User: How can a nanobody grip a site where greasy side chains on a helix and neighboring strands lie among acidic and polar ones? The target is a DUF6894 domain-containing protein from Nitrobacteraceae.

Target: MPKYHFEIVDGFRLEDPIGQDCSSDAQARDVAERMARQIAEDIQREDSARKVVVLDDHGGEVYKAQIDLAPEDDTPM

Starting nanobody: QVQLVESGGGLVQAGGSLRLSCAASGSVSSINYMGWYRQAPGKQRDFLAVIGSGGRTNYADSVKGRFTISRDNAKNTAYLQMNSLKVEDTAVYYCAAISFTPDFNLYWGQGTQVTVSS

Computed backbone of the complex, before any changes:
């Protein structure tokens, strides 16, 4: 399986030196979106530069998931 | 599973110093980073400092030069040395641990109160 690295940019930059195996770029994007949501829920801070960056095993950027503040209301209709 | 226990908080006069400790237990070999955040009443949780297993550090601009993060890998413990404390440093201080494998996890301690009086 291809390996991806998930860097956190949130006022600092944390590298992911080991990485995770994902079946596809699409799965890696989904992992990054879940990470970003967990961080946003735990650390509620306004900053448009907050993101999780997905790198492939060659160092190429595959995706950026923004760390956005989650809406406070339960919604959906 | 990782548990974090903070200690070292308390009341201190402005200009004083405190040292916070965060002891990690459980699956500690999975921890890639340990760090400190704080949250004052009515404010957002702010990043302060982070240290990787190799000792590389990063600090928020607001605390550079006053706060120092360190770790003792043998004890699985991170420390935050806080010098030249100001009233605006009053907050609950949270230890965090980040592991990327096997799955991403962000762990938090219970928090320790630091109160700086003038």
């Amino acid at each position: 399986m291809p390996k991806y690295h998930f860097e956190i940019v949130d006022g600092f930059r944390l590298e992911d030196p080991i990485g995770q195996d994902c079946s596809s770029d699409a799965q890696a994007r989904d992992v990054a979106e879940r990470m970003a949501r967990q961080i946003a829920e735990d650390i509620q801070r306004e900053d448009s530069a907050r993101k999780v960056v997905v790198l492939d095993d060659h160092g190429g950027e595959v995706y950026k998931a923004q760390i956005d503040l989650a809406p406070e209301d339960d919604t959906p209709m | 599973q990782v548990q974090l226990v903070e200690s070292g908080g308390g009341l201190v006069q402005a200009g004083g110093s405190l040292r916070l400790s965060c002891a990690a237990s459980g699956s500690v070999s999975s921890i890639n980073y340990m760090g400190w955040y704080r949250q004052a009443p009515g404010k957002q949780r702010d990043f302060l400092a982070v240290i990787g297993s190799g000792g590389r550090t990063n600090y928020a601009d607001s605390v550079k030069g006053r706060f120092t993060i360190s770790r003792d890998n043998a004890k699985n413990t991170a420390y935050l040395q806080m010098n030249s404390l100001k009233v605006e440093d009053t907050a609950v201080y949270y230890c965090a641990a980040i592991s990327f494998t096997p799955d991403f996890n962000l762990y938090w301690g219970q928090g320790t109160q630091v109160t700086v009086s003038s």

Advisor: It has to cover the greasy parts without stranding polar groups away from water. The structures and effects discussed here are a model's predictions, plausible but unverified. Numbering is sequential along each chain, not by an antibody scheme. Mutations are always in the binder, and the parent is the best design so far.

User: Binder R56 forms a salt bridge with target E15, F100 touches target I8, D16 and M35, and L106 meets target D42. Assume R to Y at position 56, F to T at 100 and L to G at 106. Is binding predicted to drop?

Advisor: Yes, sharply. No reliable pose emerges. Losing a charge pair and two hydrophobic side chains together may explain it.

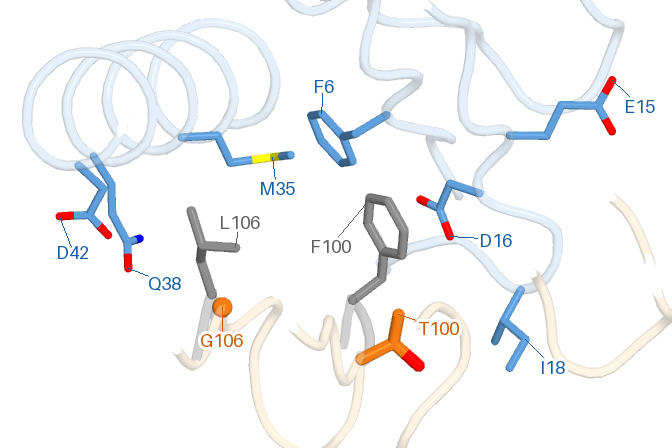
F to T at 100 and L to G at 106, overlaid on the parent's pose near target M35 and D42, with old side chains gray, new ones orange and target residues blue. Only one of the repeated predictions is pictured each time, with dashes for its possible hydrogen bonds; only those that persist from model to model count as bonds in the text.

User: V50 touches target L14, and F104 touches target I8, M35, Q38 and I39. How would binding shift with V to E at 50 and F to Y at both 100 and 104?

Advisor: It would likely weaken greatly, with no dependable pose. Burying a carboxylate against leucine could be costly, though either new hydroxyl might contribute.

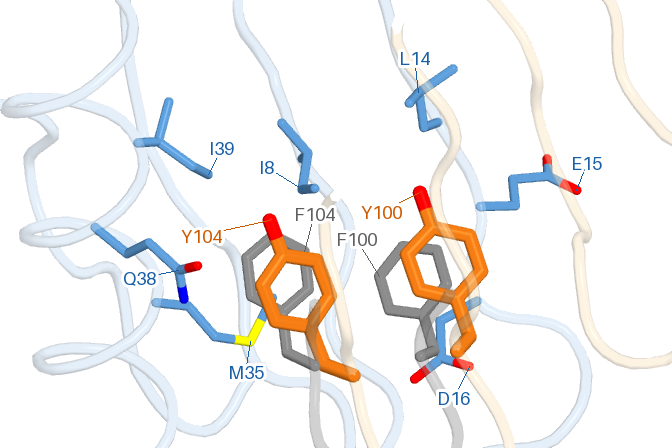
F to Y at 100 and 104, overlaid on the parent's pose near target I8, M35 and I39.

User: Take R to S at 56, which pairs with target E15, and L to F at 106, beside target D42. Stronger binder or weaker?

Advisor: Neither; predicted binding is about equal, so the parent stays. S56 makes no lasting contact, F106 reaches target I39 and I43, and binder Y33 adds packing against target E15. The new packing may offset the lost salt bridge.

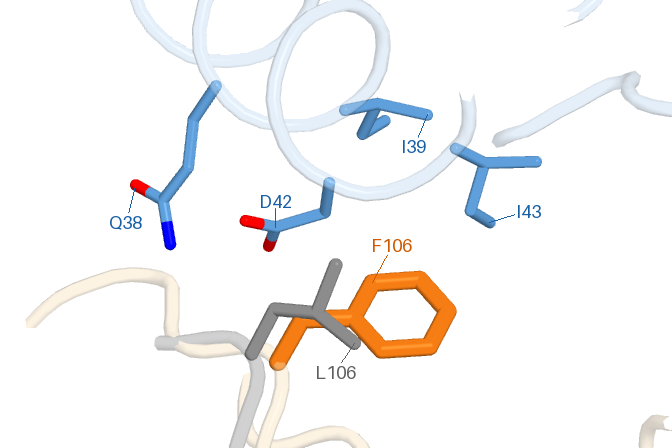
L to F at 106, with target I39, D42 and I43.

User: N58 grazes target F12 and R13. How does N to Y at 58, with F to S at 100 and L to F at 106, rank against the parent?

Advisor: Far below in predicted binding, with no settled pose. Since F106 was tolerated before, suspicion falls on added bulk at 58 or the missing ring at 100.

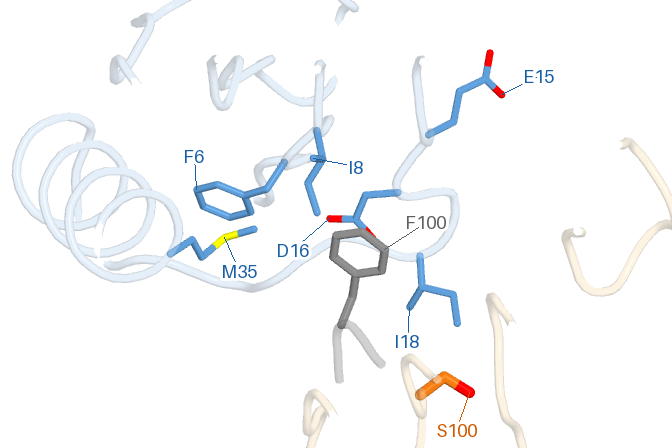
F to S at 100, overlaid on the parent's pose near target I8, D16 and M35.

User: I98 just brushes target L14, and S99 has no steady partner. Would I to Y at 98 and S to V at 99 help or hurt?

Advisor: They are predicted to help greatly, and this design becomes the parent. Y98 lies against target I8 and L14, plausibly covering hydrophobic surface that isoleucine left open. V99 has no steady contact but might stiffen the CDR3 loop. Binder Y33 gains packing with target E15, and F100's backbone hydrogen-bonds to target Q20.

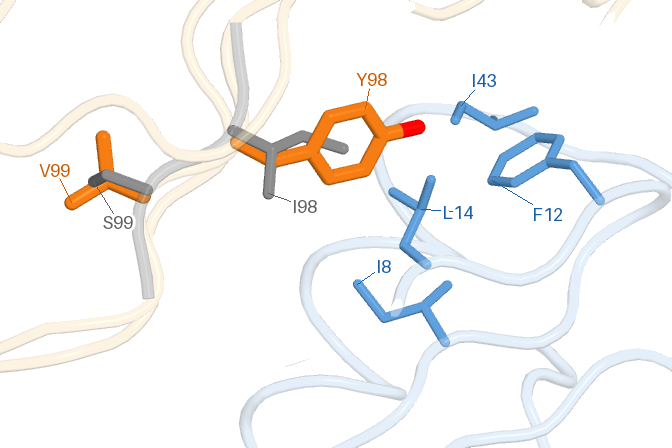
I to Y at 98 and S to V at 99, with target I8 and L14.

User: D103 and N105 skim target R34 and Q38, respectively. Do D to G at 103, N to T at 105 and F to Y at 100 strengthen or weaken the complex?

Advisor: They strengthen it in the model, and all three carry forward. Y100 keeps target D16 and M35 but loses I8 and the Q20 hydrogen bond, while binder T101 now meets Q20. G103 and T105 remain peripheral. These contacts don't explain the gain.

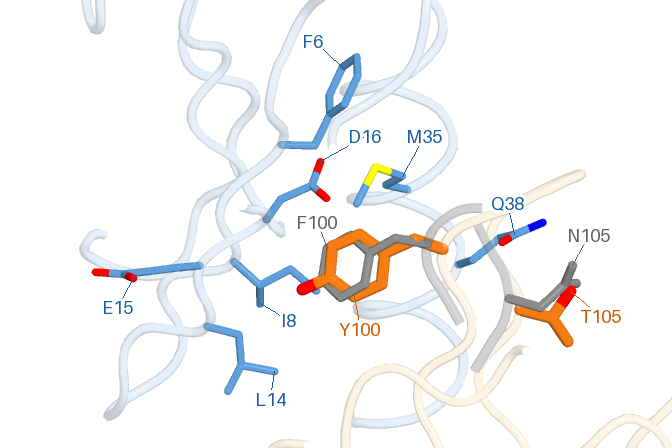
F to Y at 100 and N to T at 105, with target D16, M35 and Q38.

User: Assume V to N at 50, Y to R at 100 and L to T at 106, which touch target L14, D16 and M35, and D42, respectively. Is binding predicted to drop?

Advisor: Yes, steeply, and no pose is trustworthy. All three make packing positions more polar, which probably costs more than arginine could gain from target D16.

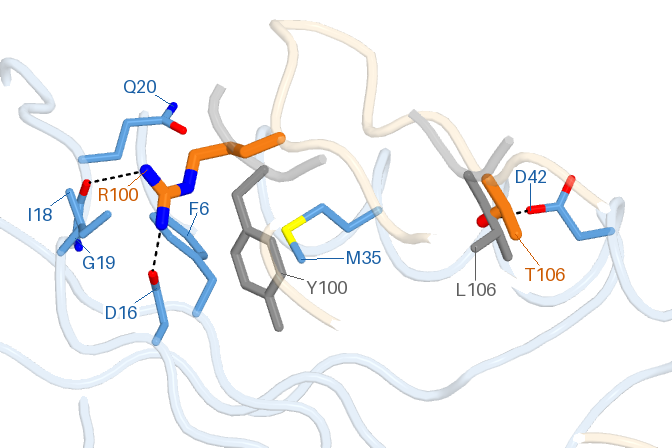
Y to R at 100 and L to T at 106, with target D16, M35 and D42.

User: R56 pairs with target E15, Y98 covers target I8 and L14, and T101 meets target Q20. How would binding shift with R to N at 56, Y to M at 98 and T to V at 101?

Advisor: It would likely weaken greatly; the pose is uncertain. Flexible methionine may replace the flat ring poorly, and the salt bridge goes too.

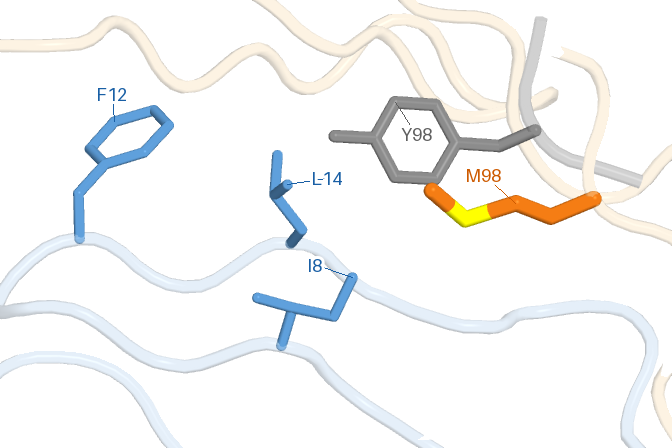
Y to M at 98, with target I8, F12 and L14.

User: Y33 touches target L14 and E15 and hydrogen-bonds to E15's backbone. Is Y to S at 33, with G to R at 103 and L to F at 106, a stronger or weaker binder?

Advisor: A much weaker one is predicted, without a convincing pose. Serine may leave target L14 uncovered, and R103 might repel target R34.

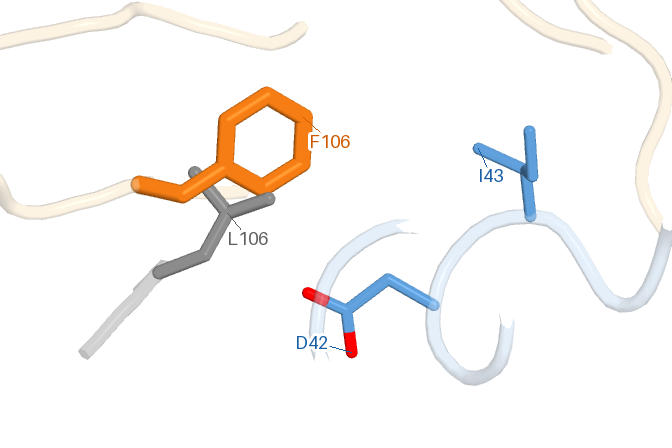
L to F at 106, with target D42 and I43.

User: How does G to V at 103, F to W at 104 and L to Y at 106 rank? The old residues line the target helix between R34 and D42.

Advisor: Far below the parent, by prediction, with no clear pose. Enlarging three nearby residues may crowd the helix.

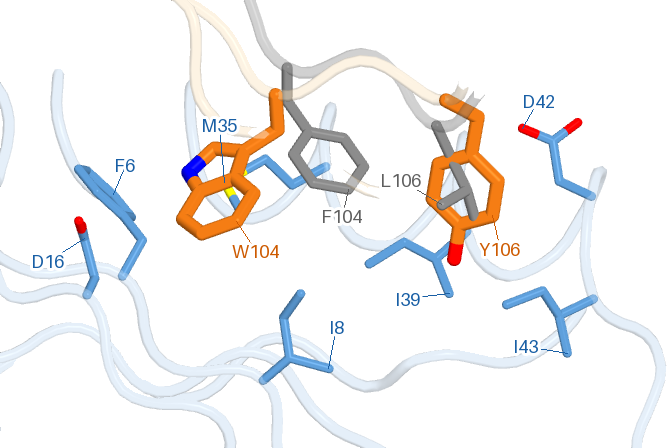
F to W at 104 and L to Y at 106, with target M35, I39 and D42.

User: N58 now rests on target F12. Would N to E at 58, Y to R at 33 and F to D at 104 help or hurt?

Advisor: They are expected to hurt badly, leaving no credible pose. Each puts a charge against hydrophobic surface, where shedding water is expensive.

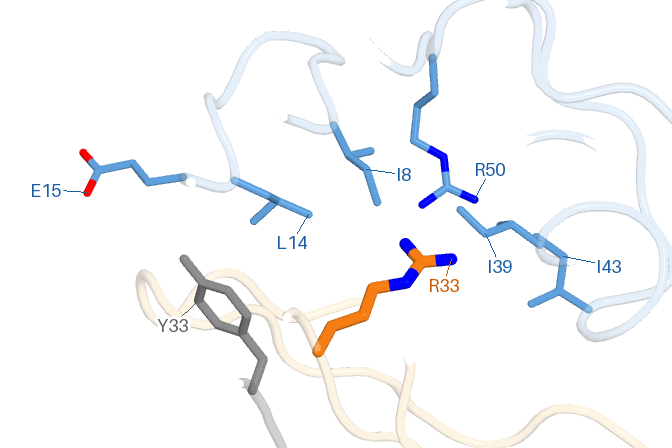
Y to R at 33, with target I8, L14 and E15.

User: Do Y to L at 33, T to N at 101 and L to R at 106 strengthen or weaken the complex? The old residues meet target L14 and E15, Q20, and D42, respectively.

Advisor: They weaken it greatly in the model, and the pose shifts. L33 touches target I8, N101 loses steady contact, and R106 lies against target Q38 and forms a salt bridge with D42. Binder Y37 and F47 leave target I43 and F12 for other partners. The new charge pair apparently cannot repay the rearrangement.

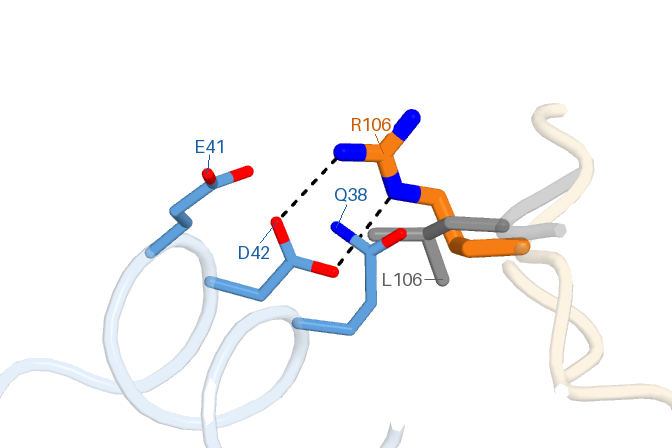
L to R at 106, with the parent overlaid on the new pose near target Q38, E41 and D42.

User: Assume Y to I at 100, F to D at 104 and T to H at 105, all near target M35 or Q38. Is binding predicted to drop?

Advisor: Yes, substantially. I100 touches target F6 and M35, and H105 reaches R34 and M35, with a backbone hydrogen bond to Q38. But D104 only grazes target Q38, so losing that ring's hydrophobic packing is a likely cause.

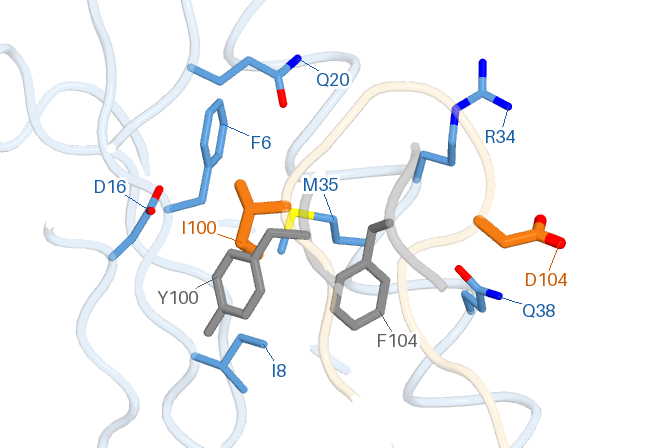
Y to I at 100 and F to D at 104, with target F6, M35 and Q38.

User: G54 has no steady partner, Y33 touches target L14 and E15, and Y100 touches target D16 and M35. How would binding shift with Y to I at 33, G to N at 54 and Y to F at 100?

Advisor: It would probably strengthen, making this design the parent. I33 keeps target L14, while N54 hydrogen-bonds to target E15 and touches P17, perhaps replacing tyrosine's polar role. F100 adds target F6 and I8, suggesting a deeper fit without the hydroxyl. Binder Y98 loses target L14, while binder F47 and V50 gain target G11 and F12, respectively. No single mutation can take the credit.

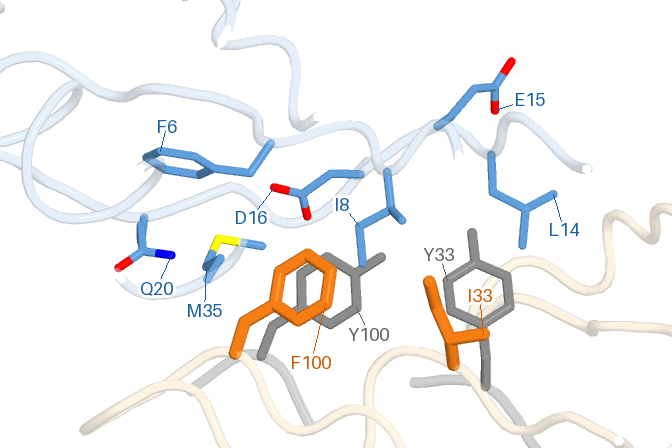
Y to F at 100 and Y to I at 33, with target F6, I8, L14 and M35.

User: G52 and T57 brush target L14, and Y98 touches target I8. Is G to E at 52, T to N at 57 and Y to F at 98 a stronger or weaker binder?

Advisor: Much weaker, the model suggests, with no reliable pose. Glutamate may lack room, or be repelled by target E15.

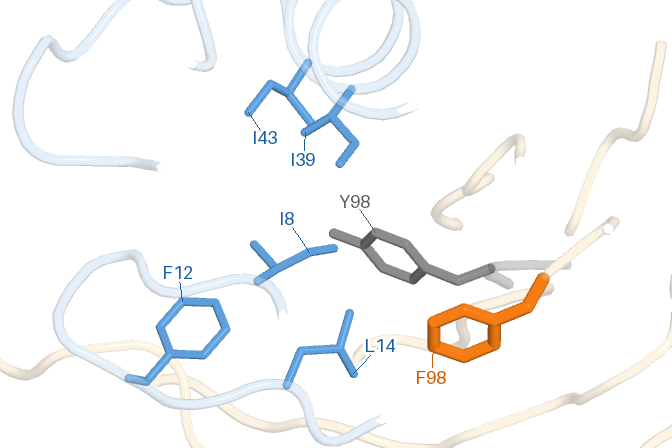
Y to F at 98, with target I8, F12 and L14.

User: F104 touches target M35, Q38 and I39, and L106 touches target D42. Where does F to L at 104 with L to Y at 106 rank?

Advisor: Far below the parent in predicted binding, with no firm pose. Leucine may underfill the phenylalanine's space, though Y106 could share the blame.

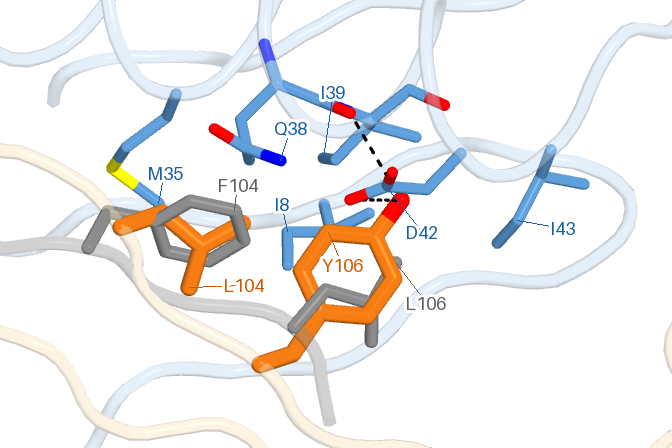
F to L at 104 and L to Y at 106, with target M35, I39 and D42.

User: Which design is best overall, and what does this target want?

Advisor: The best carries I33, N54, Y98, V99, G103 and T105, and is predicted to bind far better than the start.

Its sequence: QVQLVESGGGLVQAGGSLRLSCAASGSVSSINIMGWYRQAPGKQRDFLAVIGSNGRTNYADSVKGRFTISRDNAKNTAYLQMNSLKVEDTAVYYCAAYVFTPGFTLYWGQGTQVTVSS

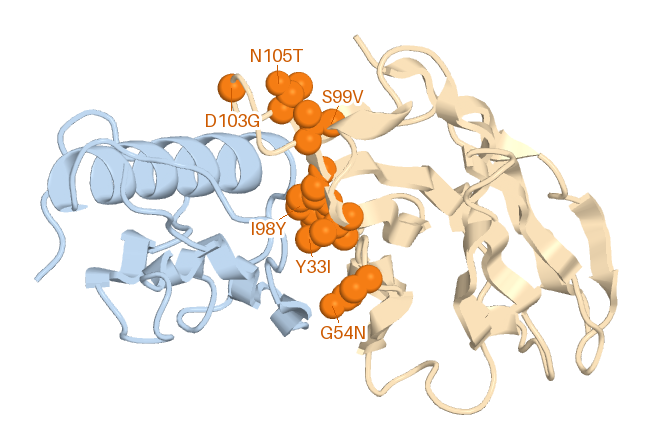
The final complex, target pale blue and binder pale orange, with side chains that differ from the start as orange spheres.

Advisor: The predictions favor aromatic rings in CDR3: Y98 on target I8, F100 (or tyrosine) toward target D16 and M35, and F104 against target M35 and I39. Every design replacing F104 fared far worse, though always alongside other mutations.

They also favor hydrophobic cover of target F12 and L14 by binder I33, F47 and V50, and of target D42 and I43 by binder Y37, L106 and W108, which also hydrogen-bonds to D42. Polar partners suit target E15, namely binder N54 and R56, although that salt bridge appears replaceable. They argue against charged or small polar residues at 33, 50, 100, 104 and 106, and against enlarging several residues along the helix at once.